# Mutating a minibinder against a Sphingobacterium ASCH domain

A tyrosine on a helix, next to a patch of largely nonpolar strand residues, marks this site on an ASCH domain-containing protein from Sphingobacterium. The binder is a helical miniprotein of 65 residues.

Target sequence: MEHINFSKNWNNKLDCEAFTTLRMPNERYKTGQVFEITLNEESKGCATLVAIKYINLEDITEYIARLDTGCSAEDCKNLIRDIYPKADFTQQRLAYLLFVKSKDN

Starting binder: MTFEEIKGLFEQHIASTKDPKKKAGYKKGLERAVKEKVSAQSLQNLALAAEFGVPIEKINRKANQ

Structure prediction before any mutation:
């Protein structure tokens, strides 16, 4: 099973039925794939990746930023720059991932 | 996020939507959500569906096989 870890529960989004994250592109991100969701390596259950968009850092809107991190667009962009300080975002797009949580049985 | 915060963001999204068919659909979806007094989480799901350009059914949960 694929795994995706979060270092902080930005916007309390991991408590929601659907949530997003912005990551570097990776071949493991396939729509329909189920991921184990962890917060600081502690399981928060599973979620299905239902949609992917590839966006430029500069194209992050208030809509994207507020729904994802609860931050302004500018603060959201700065968080991403801090996470990936060596990345050249004029040449590198982000994977904008939409997850929908599975219910526990 | 509160219902009112999400509603405000969705209104901004609608205002910036260029395709008149999509814009009208989002507007009707928001009006219905307000009229039916859906939860903040339901409105957020609608907002995310609109951002990704997917039908709300992709977010409304179904048991996976």
């Amino acid at each position: 099973m694929e795994h995706i870890n979060f270092s902080k529960n930005w916007n309390n989004k991991l408590d929601c039925e659907a949530f997003t994250t912005l990551r570097m592109p990776n071949e493991r991100y396939k729509t329909g794939q189920v991921f184990e969701i962890t917060l600081n390596e502690e399981s928060k259950g599973c979620a299905t990746l239902v949609a992917i968009k590839y966006i430029n850092l500069e194209d992050i809107t208030e809509y994207i930023a507020r729904l994802d991190t609860g931050c302004s667009a500018e603060d959201c962009k700065n968080l991403i720059r801090d996470i990936y300080p060596k990345a050249d975002f004029t040449q590198q797009r982000l994977a904008y991932l939409l997850f929908v949580k599975s219910k526990d049985n | 996020m509160t219902f009112e915060e999400i509603k405000g963001l969705f209104e901004q999204h609608i205002a910036s939507t260029k395709d008149p068919k999509k814009k009208a659909g989002y507007k009707k979806g928001l009006e219905r959500a307000v009229k039916e007094k859906v939860s903040a989480q339901s409105l957020q799901n609608l907002a995310l569906a609109a951002e990704f350009g997917v039908p709300i059914e992709k977010i409304n949960r179904k048991a996976n096989q």

The tyrosine is target Y63, and in the starting model binder L9, F10, H13, A47 and E51 gather around it. Binder helix 3 lays L48 and F52 on the target's strands and brings Q41 and N45 to target E17, while helix 4 runs past target V100. Every structure and every effect on binding described here comes from computation, with nothing measured at the bench. Each mutant is built on the best design so far, called the incumbent, and compared with it.

## 1. N64->F

N64->F is computed to be neutral. Neither asparagine nor phenylalanine keeps a lasting contact with the target from this spot on binder helix 4, so the ring appears to have nothing to rest on. Binder R61 loses its hydrogen bond to the backbone of target K101 at no evident cost. The starting design remains the incumbent.

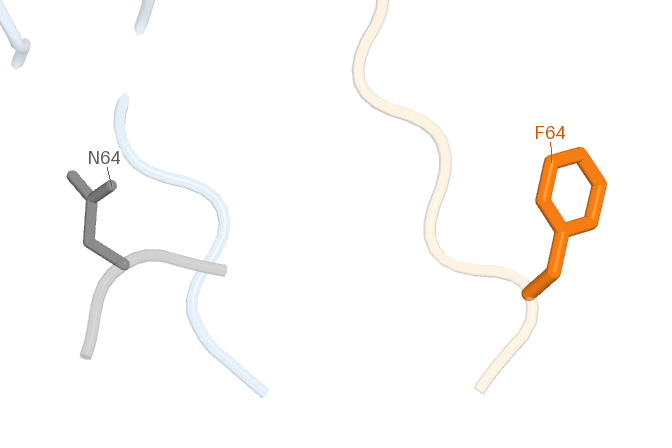
N64->F with the old binder overlaid on the new pose, the old side chain gray and the new one orange; target residues, blue in the close-ups, are too distant to appear here. Each close-up shows one of several predicted models, with close polar atoms joined by dashes; the text goes by what most predictions agree on, which may be fewer bonds.

## 2. Q12->M

The computed result for Q12->M is essentially no change. On binder helix 1, methionine reaches target E62, where glutamine has no stable partner. A nonpolar chain against a charged residue probably offers little, and the mutation is not kept.

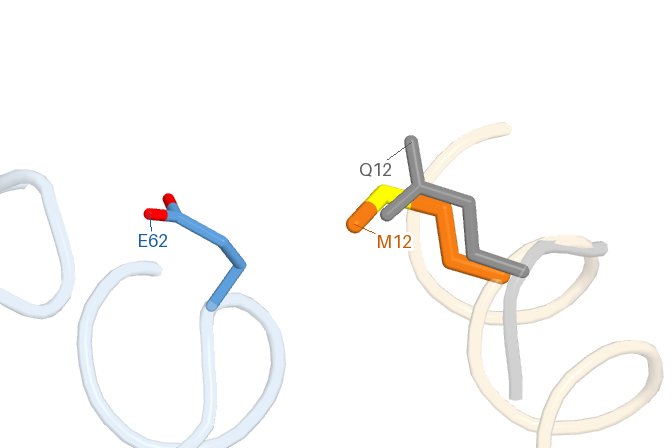
Q12->M beside target E62.

## 3. Q41->H

Q41->H is computed to be unfavorable. The glutamine, on binder helix 3, lies against target E17, whereas histidine settles on neighboring C16. Losing touch with E17 may be the cost of a shorter, stiffer side chain. Binder R61 also loses its hydrogen bond, but that happens in both neutral mutants above. The incumbent stands.

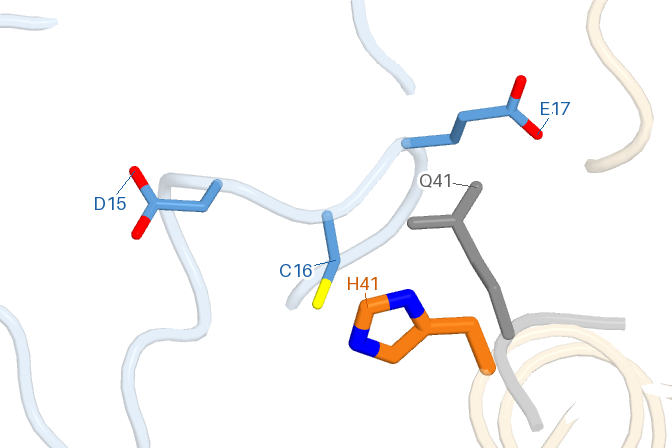
Q41->H with target D15, C16 and E17.

## 4. N45->G + A47->K

Together, N45->G + A47->K are computed to be strongly unfavorable. Glycine removes the hydrogen bond from binder N45 to target E17 and may loosen helix 3. Lysine still leans on target Y63 but lacks the backbone hydrogen bond that alanine makes to it. Either mutation could be responsible, and both are dropped.

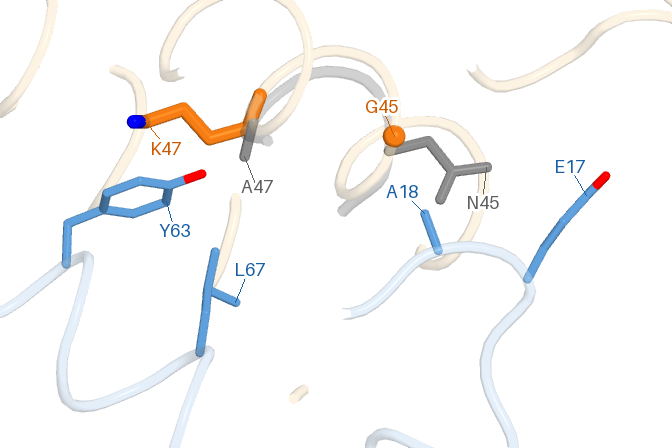
N45->G + A47->K with target E17, A18, Y63 and L67.

## 5. Q41->E + K58->E

Q41->E + K58->E is computed to be level with the incumbent. Binder E41 touches target C16 and hydrogen-bonds to the backbone of E17, although this brings like charges together. On helix 4, binder E58 gives up the lysine's faint contact with target V50 and V100, and binder K62 now rests on them. The hydrogen bond from binder N45 to target E17 disappears as well. Gains and losses may cancel, and neither mutation is carried forward.

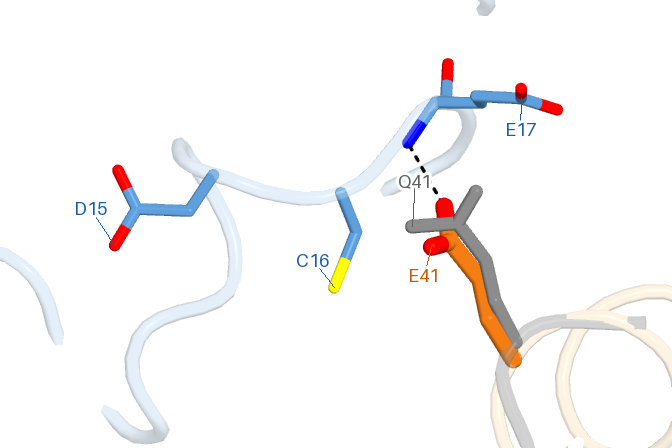
Q41->E near target D15, C16 and E17.

## 6. H13->R

H13->R is computed to make no real difference. Arginine lies against target Y63 as histidine does, while placing its positive charge near target K53. The preserved tyrosine contact may explain why it is tolerated. The starting design is still the incumbent.

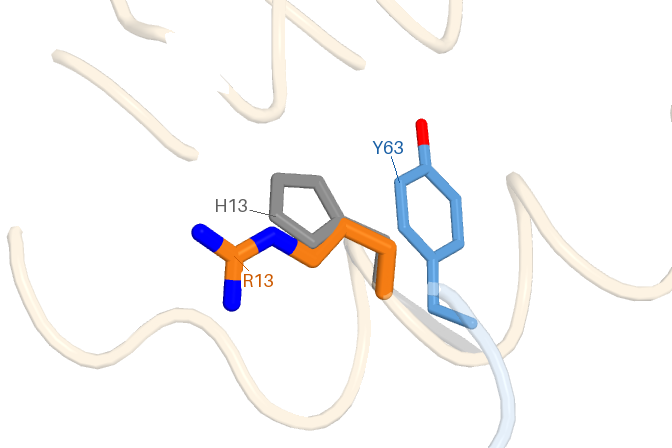
H13->R next to target Y63.

## 7. H13->F + P20->L

H13->F + P20->L is computed to be favorable. Phenylalanine keeps the contact with target Y63 using a less polar ring. Position 20, on binder helix 2, holds no target contact before or after, though replacing proline could steady that helix. The contacts do not show which mutation matters. This mutant becomes the incumbent.

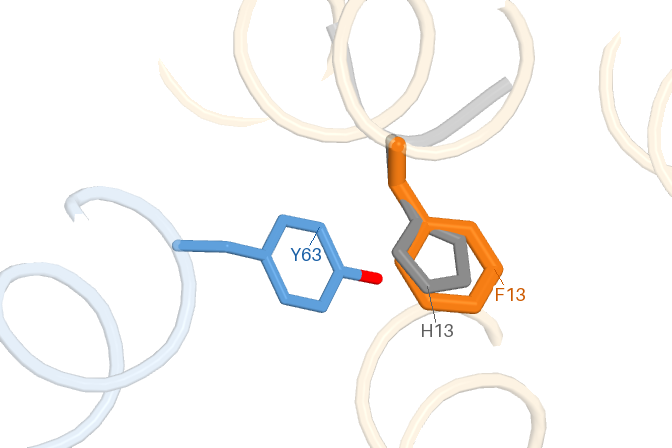
H13->F against target Y63.

## 8. F13->H + G53->D

The pair F13->H + G53->D is computed to be unfavorable. The restored histidine still meets target Y63, and binder position 53 stays clear of the target as either residue. Aspartate might strain a loop that suits flexible glycine, but the contacts offer no explanation and the two effects are not separated. The incumbent keeps F13 and G53.

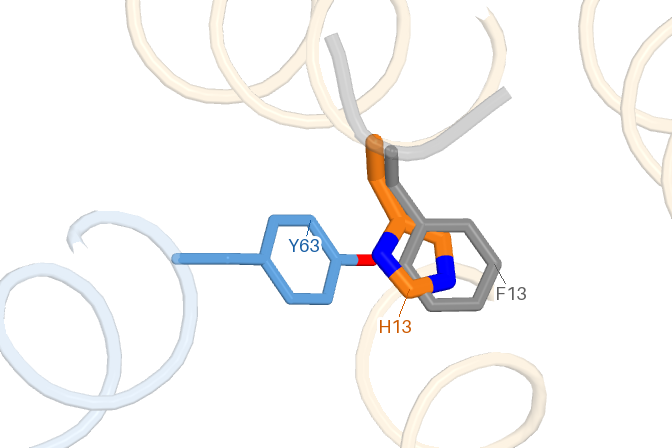
F13->H beside target Y63.

## 9. F10->D + V54->L

For F10->D + V54->L, the effect is computed to be strongly unfavorable. Aspartate stays against target Y63 and even adds a hydrogen bond, while binder position 54 only grazes target A51 and L98 as valine or leucine. Elsewhere, binder M1 and L9 leave target L67, and binder F52 leaves target L97. Trading a large ring for a small charge may disturb how helix 1 sits, although the loop mutation could contribute. Both are discarded.

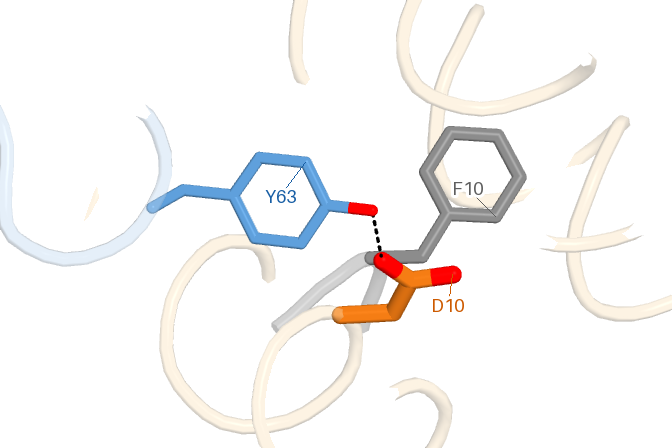
F10->D with target Y63.

## 10. Y26->F + E51->I

Y26->F + E51->I is computed to be favorable. On binder helix 3, isoleucine retains the backbone hydrogen bond to target K53 and the contact with Y63, but gives up glutamate's salt bridge to K53 and its contacts with target I64 and Y96. Binder F10 and A47 also part from target Y63, while binder M1 reaches target N11. Position 26 on helix 2 has no lasting target partner either way.

The contacts, mostly losses, do not explain the gain. Isoleucine may avoid the cost of partly burying a charge, or phenylalanine may suit the binder's own fold. Both mutations enter the incumbent.

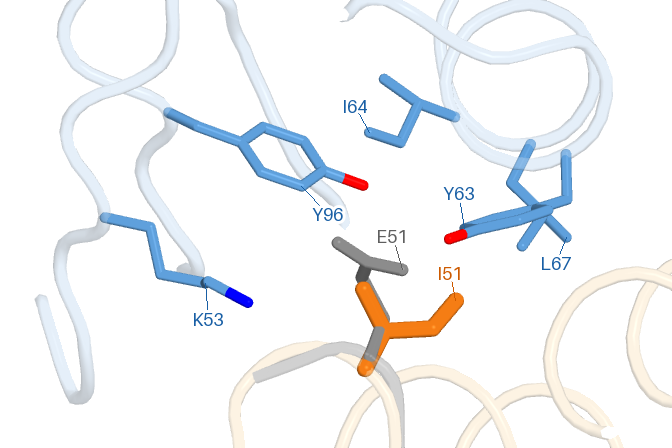
E51->I among target K53, Y63, I64, L67 and Y96.

## 11. L48->F + Q65->S

L48->F + Q65->S is computed to be neutral. Binder L48 already covers target A18, T20 and L98, and phenylalanine extends this to F19 and L67. The binder's last residue has no firm target contact in either form. Leucine may already be large enough for this mostly nonpolar patch, and the incumbent is unchanged.

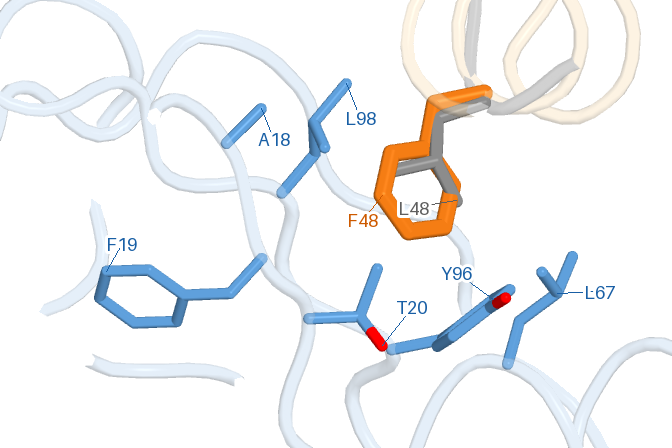
L48->F with target A18, F19, T20, L67, Y96 and L98.

## 12. F13->H

On its own, F13->H is computed to be about even with the incumbent. Histidine rests on target Y63 as phenylalanine does and adds a hydrogen bond to it. Either ring appears adequate, which suggests that P20->L matters more in mutant 7 and G53->D in mutant 8, although the background has since changed. Binder F13 stays.

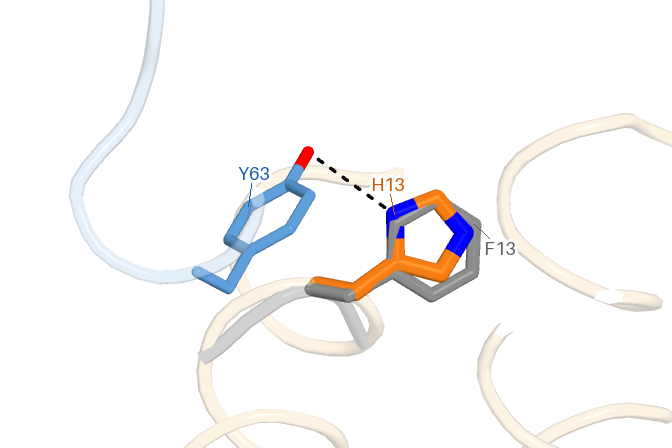
F13->H alongside target Y63.

## 13. F13->Q + N45->S

F13->Q + N45->S is computed to be unfavorable by a wide margin. Glutamine maintains the contact with target Y63. Serine replaces asparagine's hydrogen bond to target E17 with bonds to the backbone of E17 and A18. Meanwhile binder Q41 shifts from target E17 to D15 and C16, and binder I59 leaves target V100. The shorter serine may draw helix 3 into a poorer position, but a cost from glutamine cannot be excluded. Neither is kept.

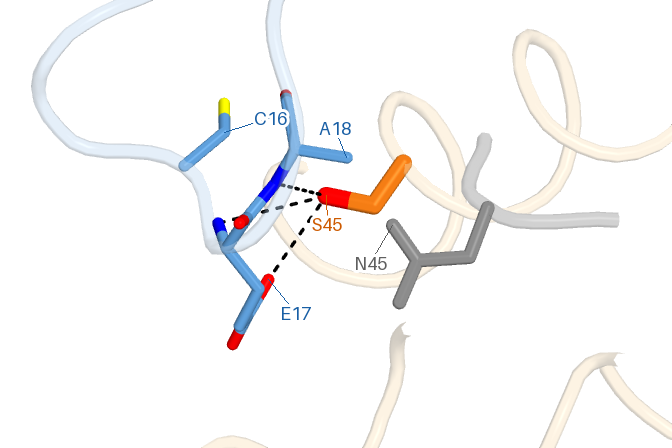
N45->S with target C16, E17 and A18.

## 14. K62->I

The single mutation K62->I is computed to be favorable. In the incumbent, this lysine on binder helix 4 has no settled contact with the target, whereas isoleucine lies on target T48 and V100. A branched nonpolar side chain plausibly suits these strand residues better than a flexible, charged one. Among other shifts, binder K58 meets target V50, binder Q44 hydrogen-bonds to the backbone of target A18, and binder I59 leaves target L98. The mutant takes over as incumbent.

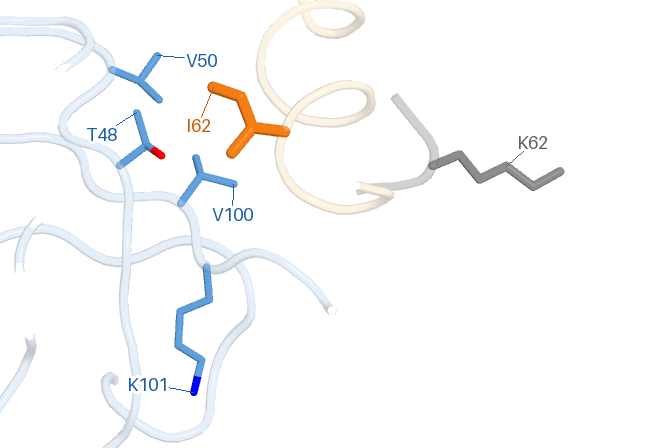
K62->I with target T48, V50, V100 and K101, the old binder overlaid on the new pose.

## 15. Q41->L + N45->W

Q41->L + N45->W is computed to be highly unfavorable. Binder Q41 and N45 both hydrogen-bond to target E17, the former through the target's backbone. Leucine falls out of contact, and tryptophan merely lies against target E17 and A18. Binder Q44 also loses its bond to target A18. Bulky nonpolar groups seem a poor exchange for this polar network, though their separate shares are unknown. The incumbent holds.

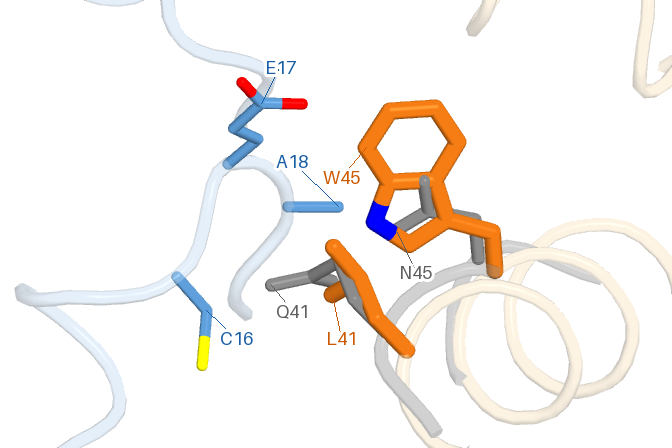
Q41->L + N45->W near target C16, E17 and A18.

## 16. F52->P

The effect of F52->P is computed to be strongly unfavorable. Phenylalanine spreads across target T20, A51, K53, Y96, L97 and L98, while proline reaches only A51. Proline also lacks the backbone NH that a helix uses for hydrogen bonding, so it probably both vacates the patch and distorts binder helix 3. Binder F52 is retained.

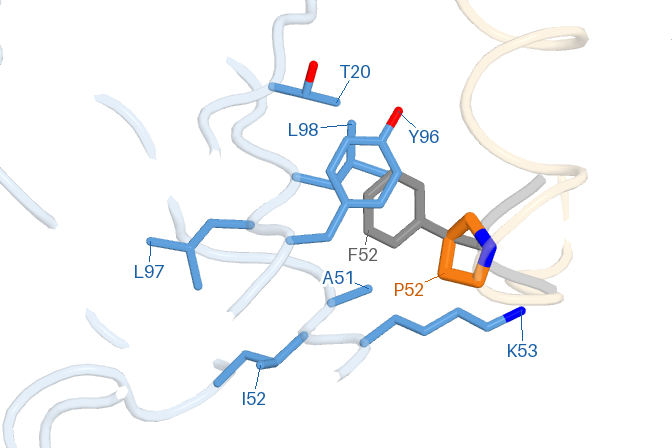
F52->P among target T20, A51, I52, K53, Y96, L97 and L98.

## The final design

The best design is mutant 14, which carries H13->F + P20->L + Y26->F + E51->I + K62->I. It is computed to be far more favorable than the start, and its interface is predicted with confidence.

Final binder: MTFEEIKGLFEQFIASTKDLKKKAGFKKGLERAVKEKVSAQSLQNLALAAIFGVPIEKINRIANQ

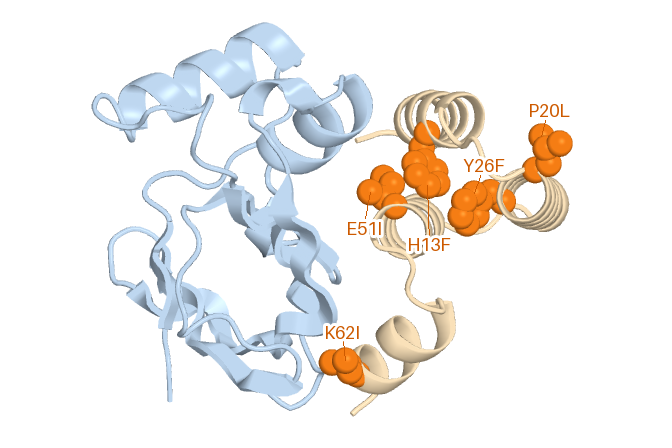
The whole final complex, with the target pale blue, the binder pale orange and the side chains that differ from the start as orange spheres.

## What this target wants from a binder

The predictions favor nonpolar cover for the target's strands. Binder F52 supplies an aromatic ring among target T20, A51, Y96 and L98, with leucine apparently sufficient beside it at position 48. A branched hydrophobe at binder position 62 extends the cover to target T48 and V100, the only gain traced to a single mutation.

Around target E17 and A18, the models favor hydrogen-bonding amides, as in binder Q41, Q44 and N45. Histidine at position 41 is computed to be unfavorable. Every mutant replacing N45 fares much worse, although each carries a second mutation.

On the target helix, the favored design sets binder L9 against Y63, R66 and L67, and brings binder F13, S16 and I51 to Y63. Position 13 also accepts histidine or arginine, and position 51 can do without its salt bridge to target K53, at least alongside Y26->F.

The predictions argue against proline at binder position 52 and, less certainly because they come in pairs, against aspartate at positions 10 and 53. Extra contacts alone do not ensure better predicted binding, as M12 and F48 show.